# Side-chain replacements in a minibinder against SarZ

This site on SarZ, a helix-turn-helix transcriptional regulator from Bacillota, poses a mixed chemical problem. Aromatic and aliphatic side chains lie close to serines, charged groups and exposed backbone, so a binder must cover greasy surface without leaving polar atoms short of partners. The binder here was a 63-residue design with two helices.

Target sequence: MQENITLAAEEIAMFCRLHMNVKKGLPIRSSEMGVLIYIQKQNEAVTPLMISNFFQIAKPSVTTMVNELIKKNYLTKMPSATDGRSYTVSITDKGQELVASTHYEYFKSIELLKEQMGVEDFDTFLRLIQNANEILKGAKNQ

Starting binder sequence: SLSFEEKLRIMLAFTQAQIAFLKARLEAVRASGEGSPEVERAIEEAIEDRQMVERGYENLKAQ

Backbone model:
């Protein structure tokens, strides 16, 4: 019967809306946030080639993303100490603040869910979301 | 508080859910005939963007 399907659609929409209420829209793309997080986690200077290899994307696409992040002052560019024709990037204070605030917003609501649902129910909830994603991904790939 | 591994697992689950939702939306837009090339491309870019993040999180998790 379509009542459970209608209810599921309504509940999924409400969950997404509540997530947006806790998390403000990002000033950058999700992929650009991923790059910032990667750079922040590294203990060494990061090159476009390292980003390209890690995310498995072409260097021209990496260059575009890096240039946008520099333009928005989330990254700064430095000449390579060993090769004056290459460069490295590092995250700025503004970039670190963006990652931290986004991390906080992502985890604030999730930590509330874990606390209020309890660990067992929360783990089940997470597993069911992963299963739903795999089903939908598999259906579209067929 | 959550460990790094738990945080990564949660972020990956969110990303995978968003990809599934966007793929379903793209198919609905295409089937309706009311979409435009611009709307469809925007949804496709949102999917590709999240698939990149998914790969990144999987690689971090494997380390």

Every structure and effect described here was predicted, and none was measured.

Round 1. The replacements M11I and M52I changed one methionine in each binder helix. Met11 had rested on target Tyr106 and Phe107, and Met52 on target Ser31, Phe55, Ile57 and Met65. The variant ranked higher than the start and became the parent, the design on which further replacements were made. The isoleucines kept all those partners except Met65, while binder Ile10 reached target Leu126 and binder Phe14 reached target Phe125 and Ile129. Less flexible hydrophobic side chains may have suited these sites, though neither was tested alone.

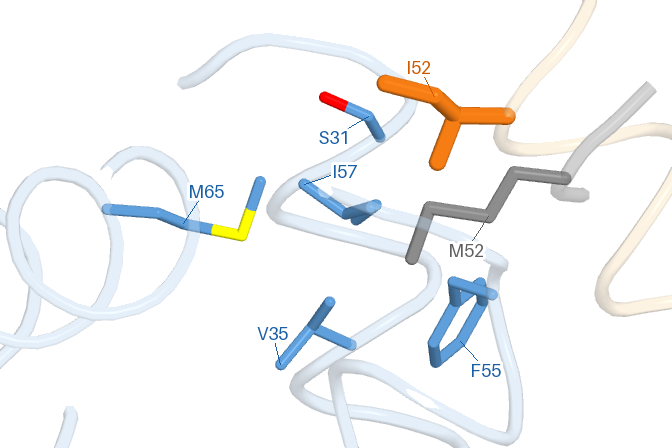
M52I with target Ser31, Val35, Phe55, Ile57 and Met65, showing the old side chain in gray, the new in orange and target residues in blue. Each close-up shows one of several predicted models, with close polar atoms joined by dashes; only those that persist from model to model count as bonds in the text.

Round 2. S1K changed a terminal serine that grazed target Glu111, and L22V shortened a first-helix leucine lying against target Met20. Computed binding went down, and the parent stayed. Neither new residue found a lasting partner, and binder Lys7 lost its hydrogen bond to target His103, among other contacts. Valine's shorter reach may have contributed.

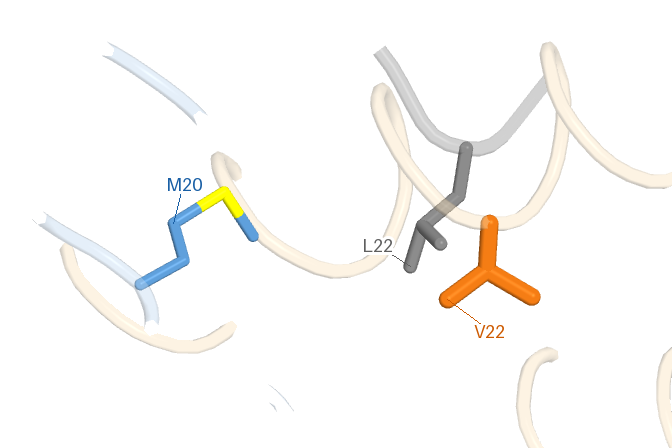
L22V beside target Met20.

Round 3. I11F and Q18M both fell in the first helix, where Ile11 touched target Tyr106 and Phe107, and Gln18 hydrogen-bonded to target His19 and leaned on Met20. The pair underperformed in silico and was dropped. No reliable binding geometry emerged, so crowding by the ring and loss of the hydrogen bond remained only possible causes.

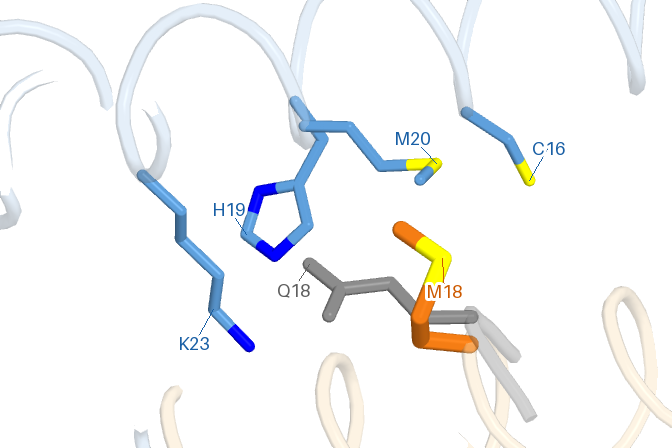
Q18M among target Cys16, His19, Met20 and Lys23.

Round 4. Q18W and G56W put a tryptophan in each helix. Gln18 had engaged target His19 and Met20, whereas Gly56 only brushed target Phe54 and Phe55. The variant ranked far below the parent and was set aside. Its placement on the target was uncertain. Glycine lets a helix approach closely, so a large ring there may have blocked the fit, although Trp18 could also have been responsible.

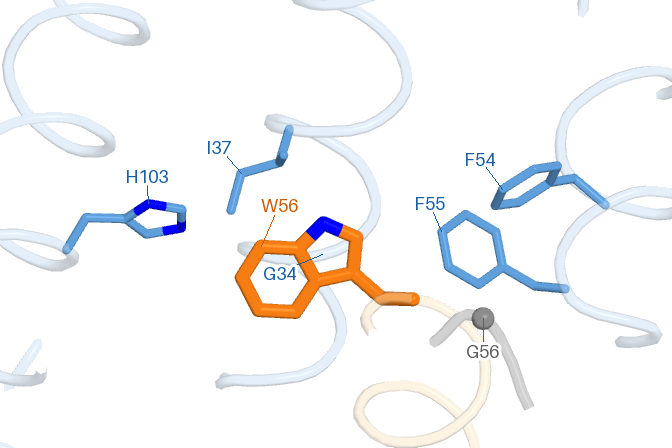
G56W with target Gly34, Ile37, Phe54, Phe55 and His103.

Round 5. F4S and F14V replaced two first-helix rings. Phe4 had lain along target Lys41, and Phe14 among target Phe15, His19, Ile110, Phe125 and Ile129. The modelled interaction got weaker, leaving the parent in place. Ser4 hardly reached Lys41, Val14 met only target Tyr106, and binder Lys7 and Ile10 also lost contacts. Shrinking both side chains probably left too much nonpolar surface uncovered.

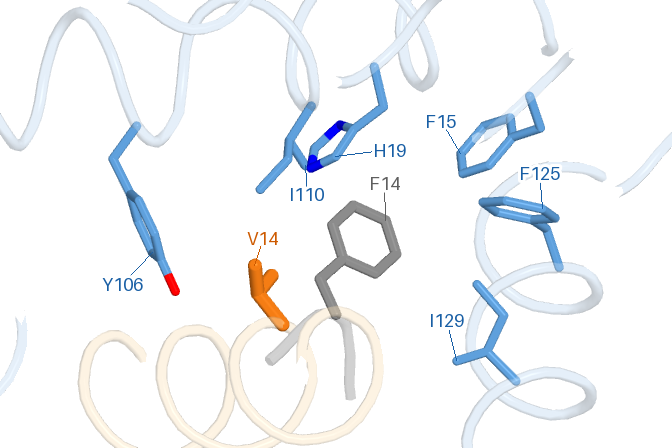
F14V with target Phe15, His19, Tyr106, Ile110, Phe125 and Ile129.

Round 6. K7M and R50F exchanged a positive charge in each helix for a hydrophobic group. Lys7 had hydrogen-bonded to target His103 and rested against it and Phe107, while Arg50 skimmed target Met20. The replacements were predicted to diminish binding and were not kept. The complex could not be modelled with confidence, so the loss of lysine's hydrogen-bonding tip was only a tentative explanation.

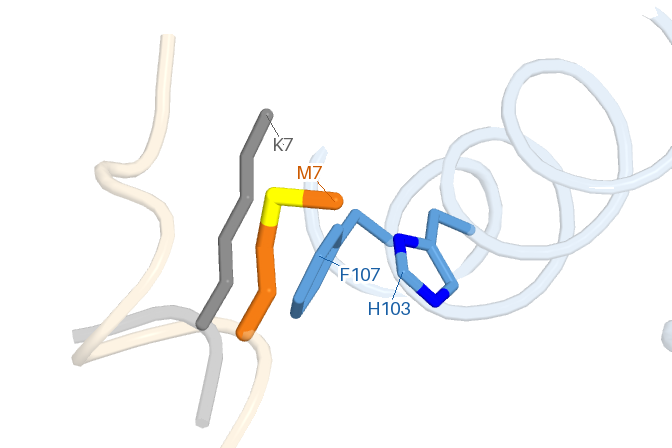
K7M near target His103 and Phe107.

Round 7. F21I and L22A trimmed neighbors in the first helix. Both had touched target Met20, and Phe21 also met target Ala13, Cys16 and Arg17. Computed binding was about unchanged, and the parent was retained. Neither smaller residue held a contact, but the binder shifted, bringing its Phe4 and Ile11 onto target Ile37 while its Lys7 lost contacts. Gains and losses may have cancelled.

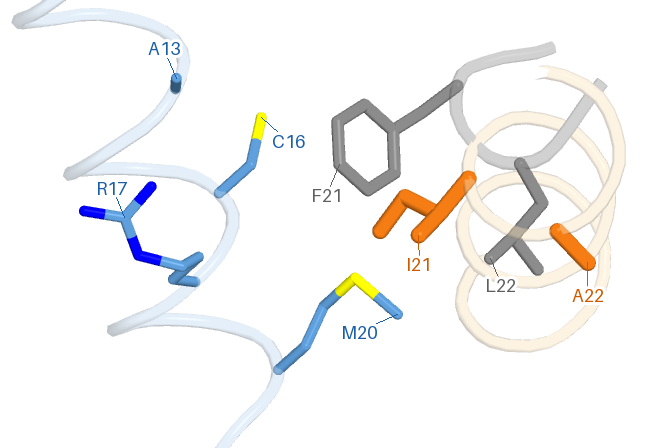
F21I and L22A with target Ala13, Cys16, Arg17 and Met20.

Round 8. N59R and K61L lay near the end of the second helix. Asn59 had touched target Phe54 and hydrogen-bonded to its backbone, while Lys61 had no regular partner. This variant outperformed the parent in silico and took its place. Arg59 preserved both interactions, and Leu61 stayed unengaged. The binder shifted, setting its Phe4, Ile11 and Phe14 against target Ile37, His103 and Tyr106, respectively, at some cost to its Lys7 and Ile10 contacts. The new seating, or arginine's greater preference for helices, may have helped.

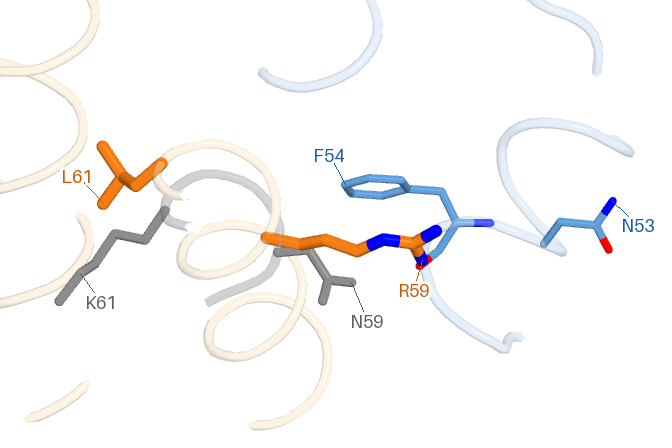
N59R and K61L with target Asn53 and Phe54.

Round 9. L2A shortened a loop leucine resting on target Phe107, and F14I replaced the ring that now touched target Asn21 and Tyr106. The variant ranked about level with the parent, which stayed. Ala2 lost hold of Phe107, but Ile14 still reached Tyr106. In this seating, a sizeable aliphatic group seemed sufficient at position 14.

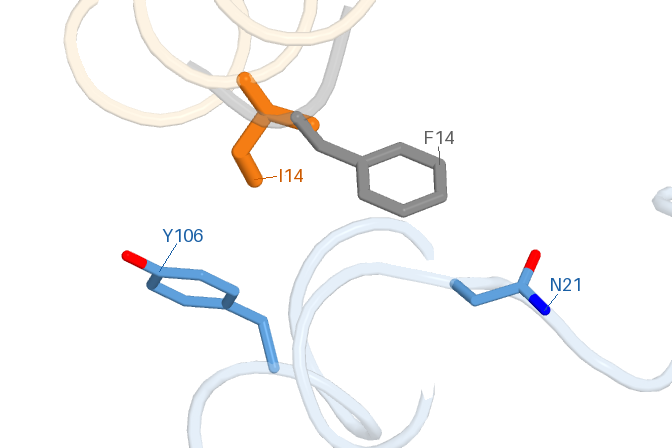
F14I beside target Asn21 and Tyr106.

Round 10. F14V was paired with R59F. Phe14 had contacted target Asn21 and Tyr106, and Arg59 had hydrogen-bonded to the backbone of target Phe54. Computed binding went down sharply, and both replacements were discarded. There was no dependable model of the contacts. A phenylalanine side chain cannot donate that hydrogen bond, and valine may have been too small, but their effects were not separated.

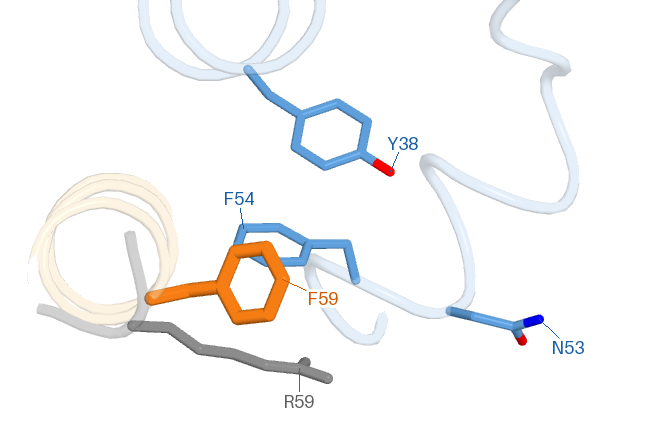
R59F, laid onto the parent's pose, with target Tyr38, Asn53 and Phe54.

Round 11. D49H and L60Y altered the second helix. Asp49 had formed a salt bridge with target Arg29 and hydrogen bonds to target Ser31 and the backbone of Ser30 and Ser31. Leu60 had touched target Tyr38 and Phe54. The modelled interaction got much weaker, so the parent stood. His49 hydrogen-bonded to Arg29 and Ser31 but lacked the salt bridge and backbone bonds, and Tyr60 kept only Phe54. The serines begin a target helix, where free backbone NH groups probably favored a compact carboxylate.

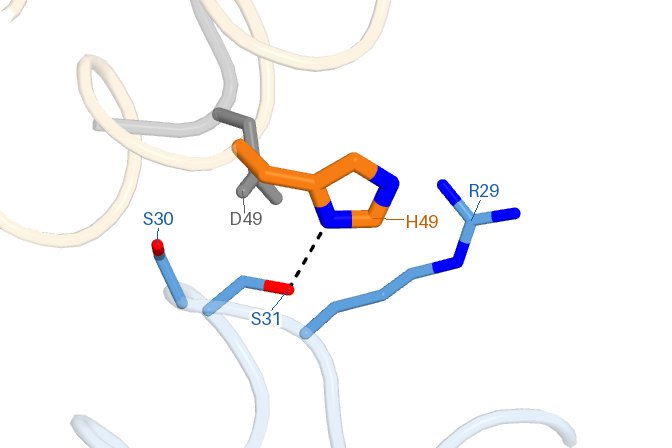
D49H at target Arg29, Ser30 and Ser31.

Round 12. F4W enlarged the ring lying on target Ile37 and Lys41, while V53A trimmed a second-helix valine against target Ser30, Ser31 and Gly34. Predicted to boost binding greatly, the pair was carried forward as the new parent. Trp4 stayed on Lys41 and hydrogen-bonded to target Gln40, Ala53 touched only Ser30, and binder Ile52 regained Ser31. The indole NH offered a donor that phenylalanine lacks, and alanine may have eased a tight fit. Either or both could explain the gain.

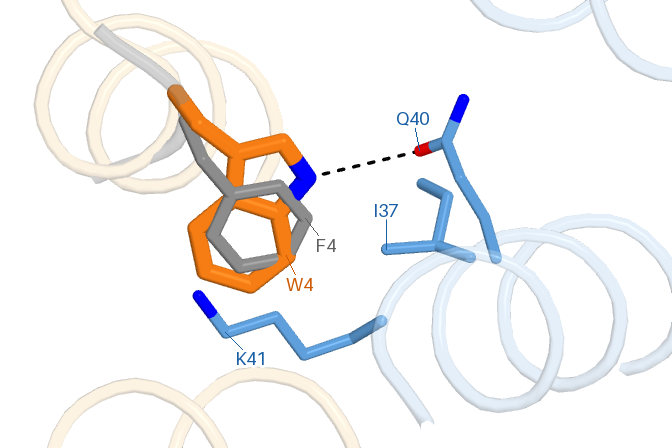
F4W with target Ile37, Gln40 and Lys41.

Round 13. R50Q and Q63M changed peripheral residues, with Arg50 just reaching target Ser30 and the terminal Gln63 grazing target Phe54. The modelled interaction held roughly steady, and the parent was kept. Gln50 hydrogen-bonded to Ser30 and Met63 settled on Phe54, but binder Trp4 lost its bond to target Gln40, perhaps offsetting those additions.

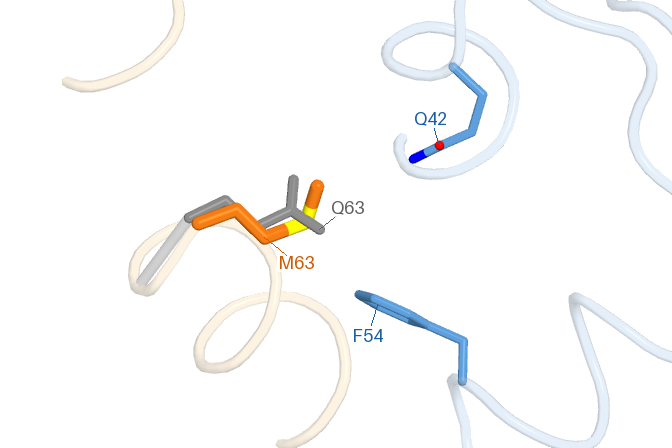
Q63M near target Gln42 and Phe54.

Round 14. I11A reduced the side chain touching target His103, and D49M replaced the carboxylate bonded to target Ser30 and Ser31. The variant ranked far lower and was dropped. Ala11 had no stable contact, while Met49 lay against target Arg29 and Ser31 without hydrogen bonds. Leaving those polar groups unpartnered was a likely cost, possibly compounded by the lost packing at position 11.

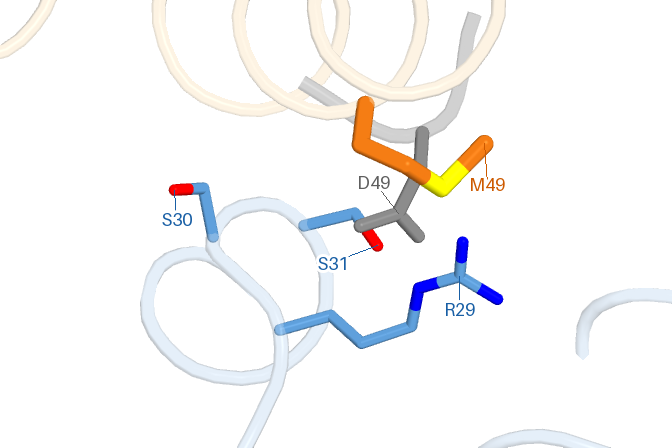
D49M at target Arg29, Ser30 and Ser31.

Round 15. L2D and I52H made two hydrophobic positions polar. Leu2 had covered target Phe107, and Ile52 had nestled against target Ser31, Phe55 and Ile57. In silico, this design underperformed the parent by a wide margin and was not adopted. Asp2 disengaged, His52 lost Phe55, and binder Arg55 and Arg59 lost backbone hydrogen bonds to target Phe55 and Asn53, respectively. Since the Leu2 contact had seemed dispensable in round 9, histidine in a greasy patch was the likelier cause, although the new charge could also have mattered.

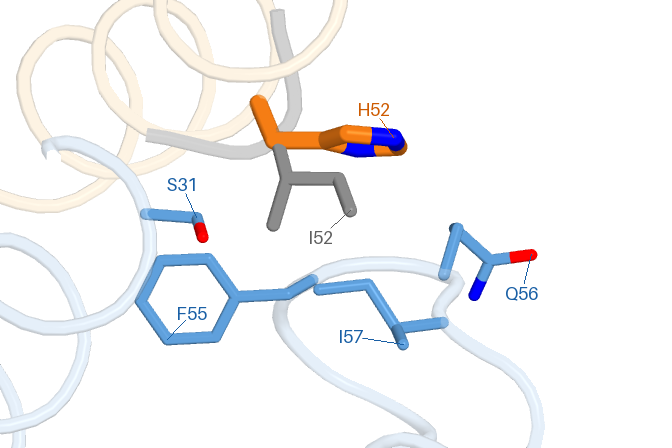
I52H with target Ser31, Phe55, Gln56 and Ile57.

Round 16. D49A removed the carboxylate facing target Arg29, Ser30 and Ser31, and Y57R replaced a second-helix ring lying over target Gly34 and Ile37. Computed binding fell steeply, and the parent remained. No trustworthy arrangement of the complex was found. The result was consistent with a need for aspartate's hydrogen bonds, though placing a charge over nonpolar surface may have added to the loss.

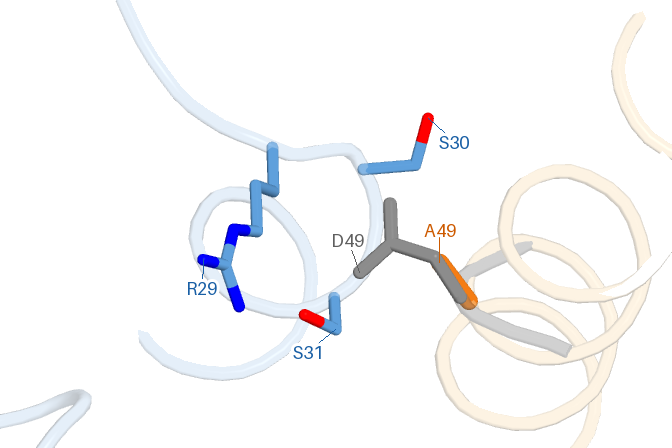
D49A, laid onto the parent's pose, with target Arg29, Ser30 and Ser31.

The best design overall came from round 12 and carried F4W, M11I, M52I, V53A, N59R and K61L. It ranked far higher than the start, and its interface was predicted with confidence.

Final binder sequence: SLSWEEKLRIILAFTQAQIAFLKARLEAVRASGEGSPEVERAIEEAIEDRQIAERGYERLLAQ

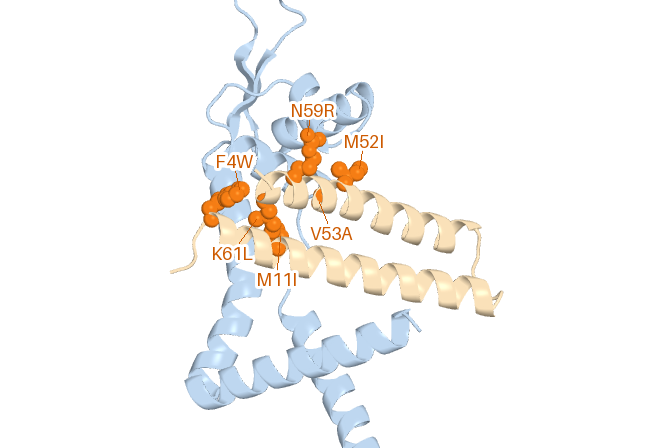
The final complex, with the target pale blue, the binder pale orange and side chains that differ from the start as orange spheres.

Because replacements came in pairs, what SarZ wants at any single position remains an inference. On the binder's second helix, the predictions favored Asp49 bonded to target Ser30 and Ser31, an aliphatic Ile52 against target Phe55 and Ile57, and small residues at 53 and 56. Binder Arg55 and Arg59 supplied hydrogen bonds to the target backbone from Asn53 to Phe55, while binder Tyr57 and Leu60 covered the surface around target Ile37.

On the first helix, the predictions favored tryptophan at 4 beside target Gln40 and Lys41, with Lys7 and sizeable hydrophobic residues at 10, 11 and 14 along target His103, Tyr106 and Phe107. Binder positions 21 and 63 appeared more forgiving. The predictions most strongly disfavored variants that gave up Asp49, put histidine at 52, brought tryptophans to 18 and 56, or combined valine at 14 with loss of the hydrogen-bond donor at 59.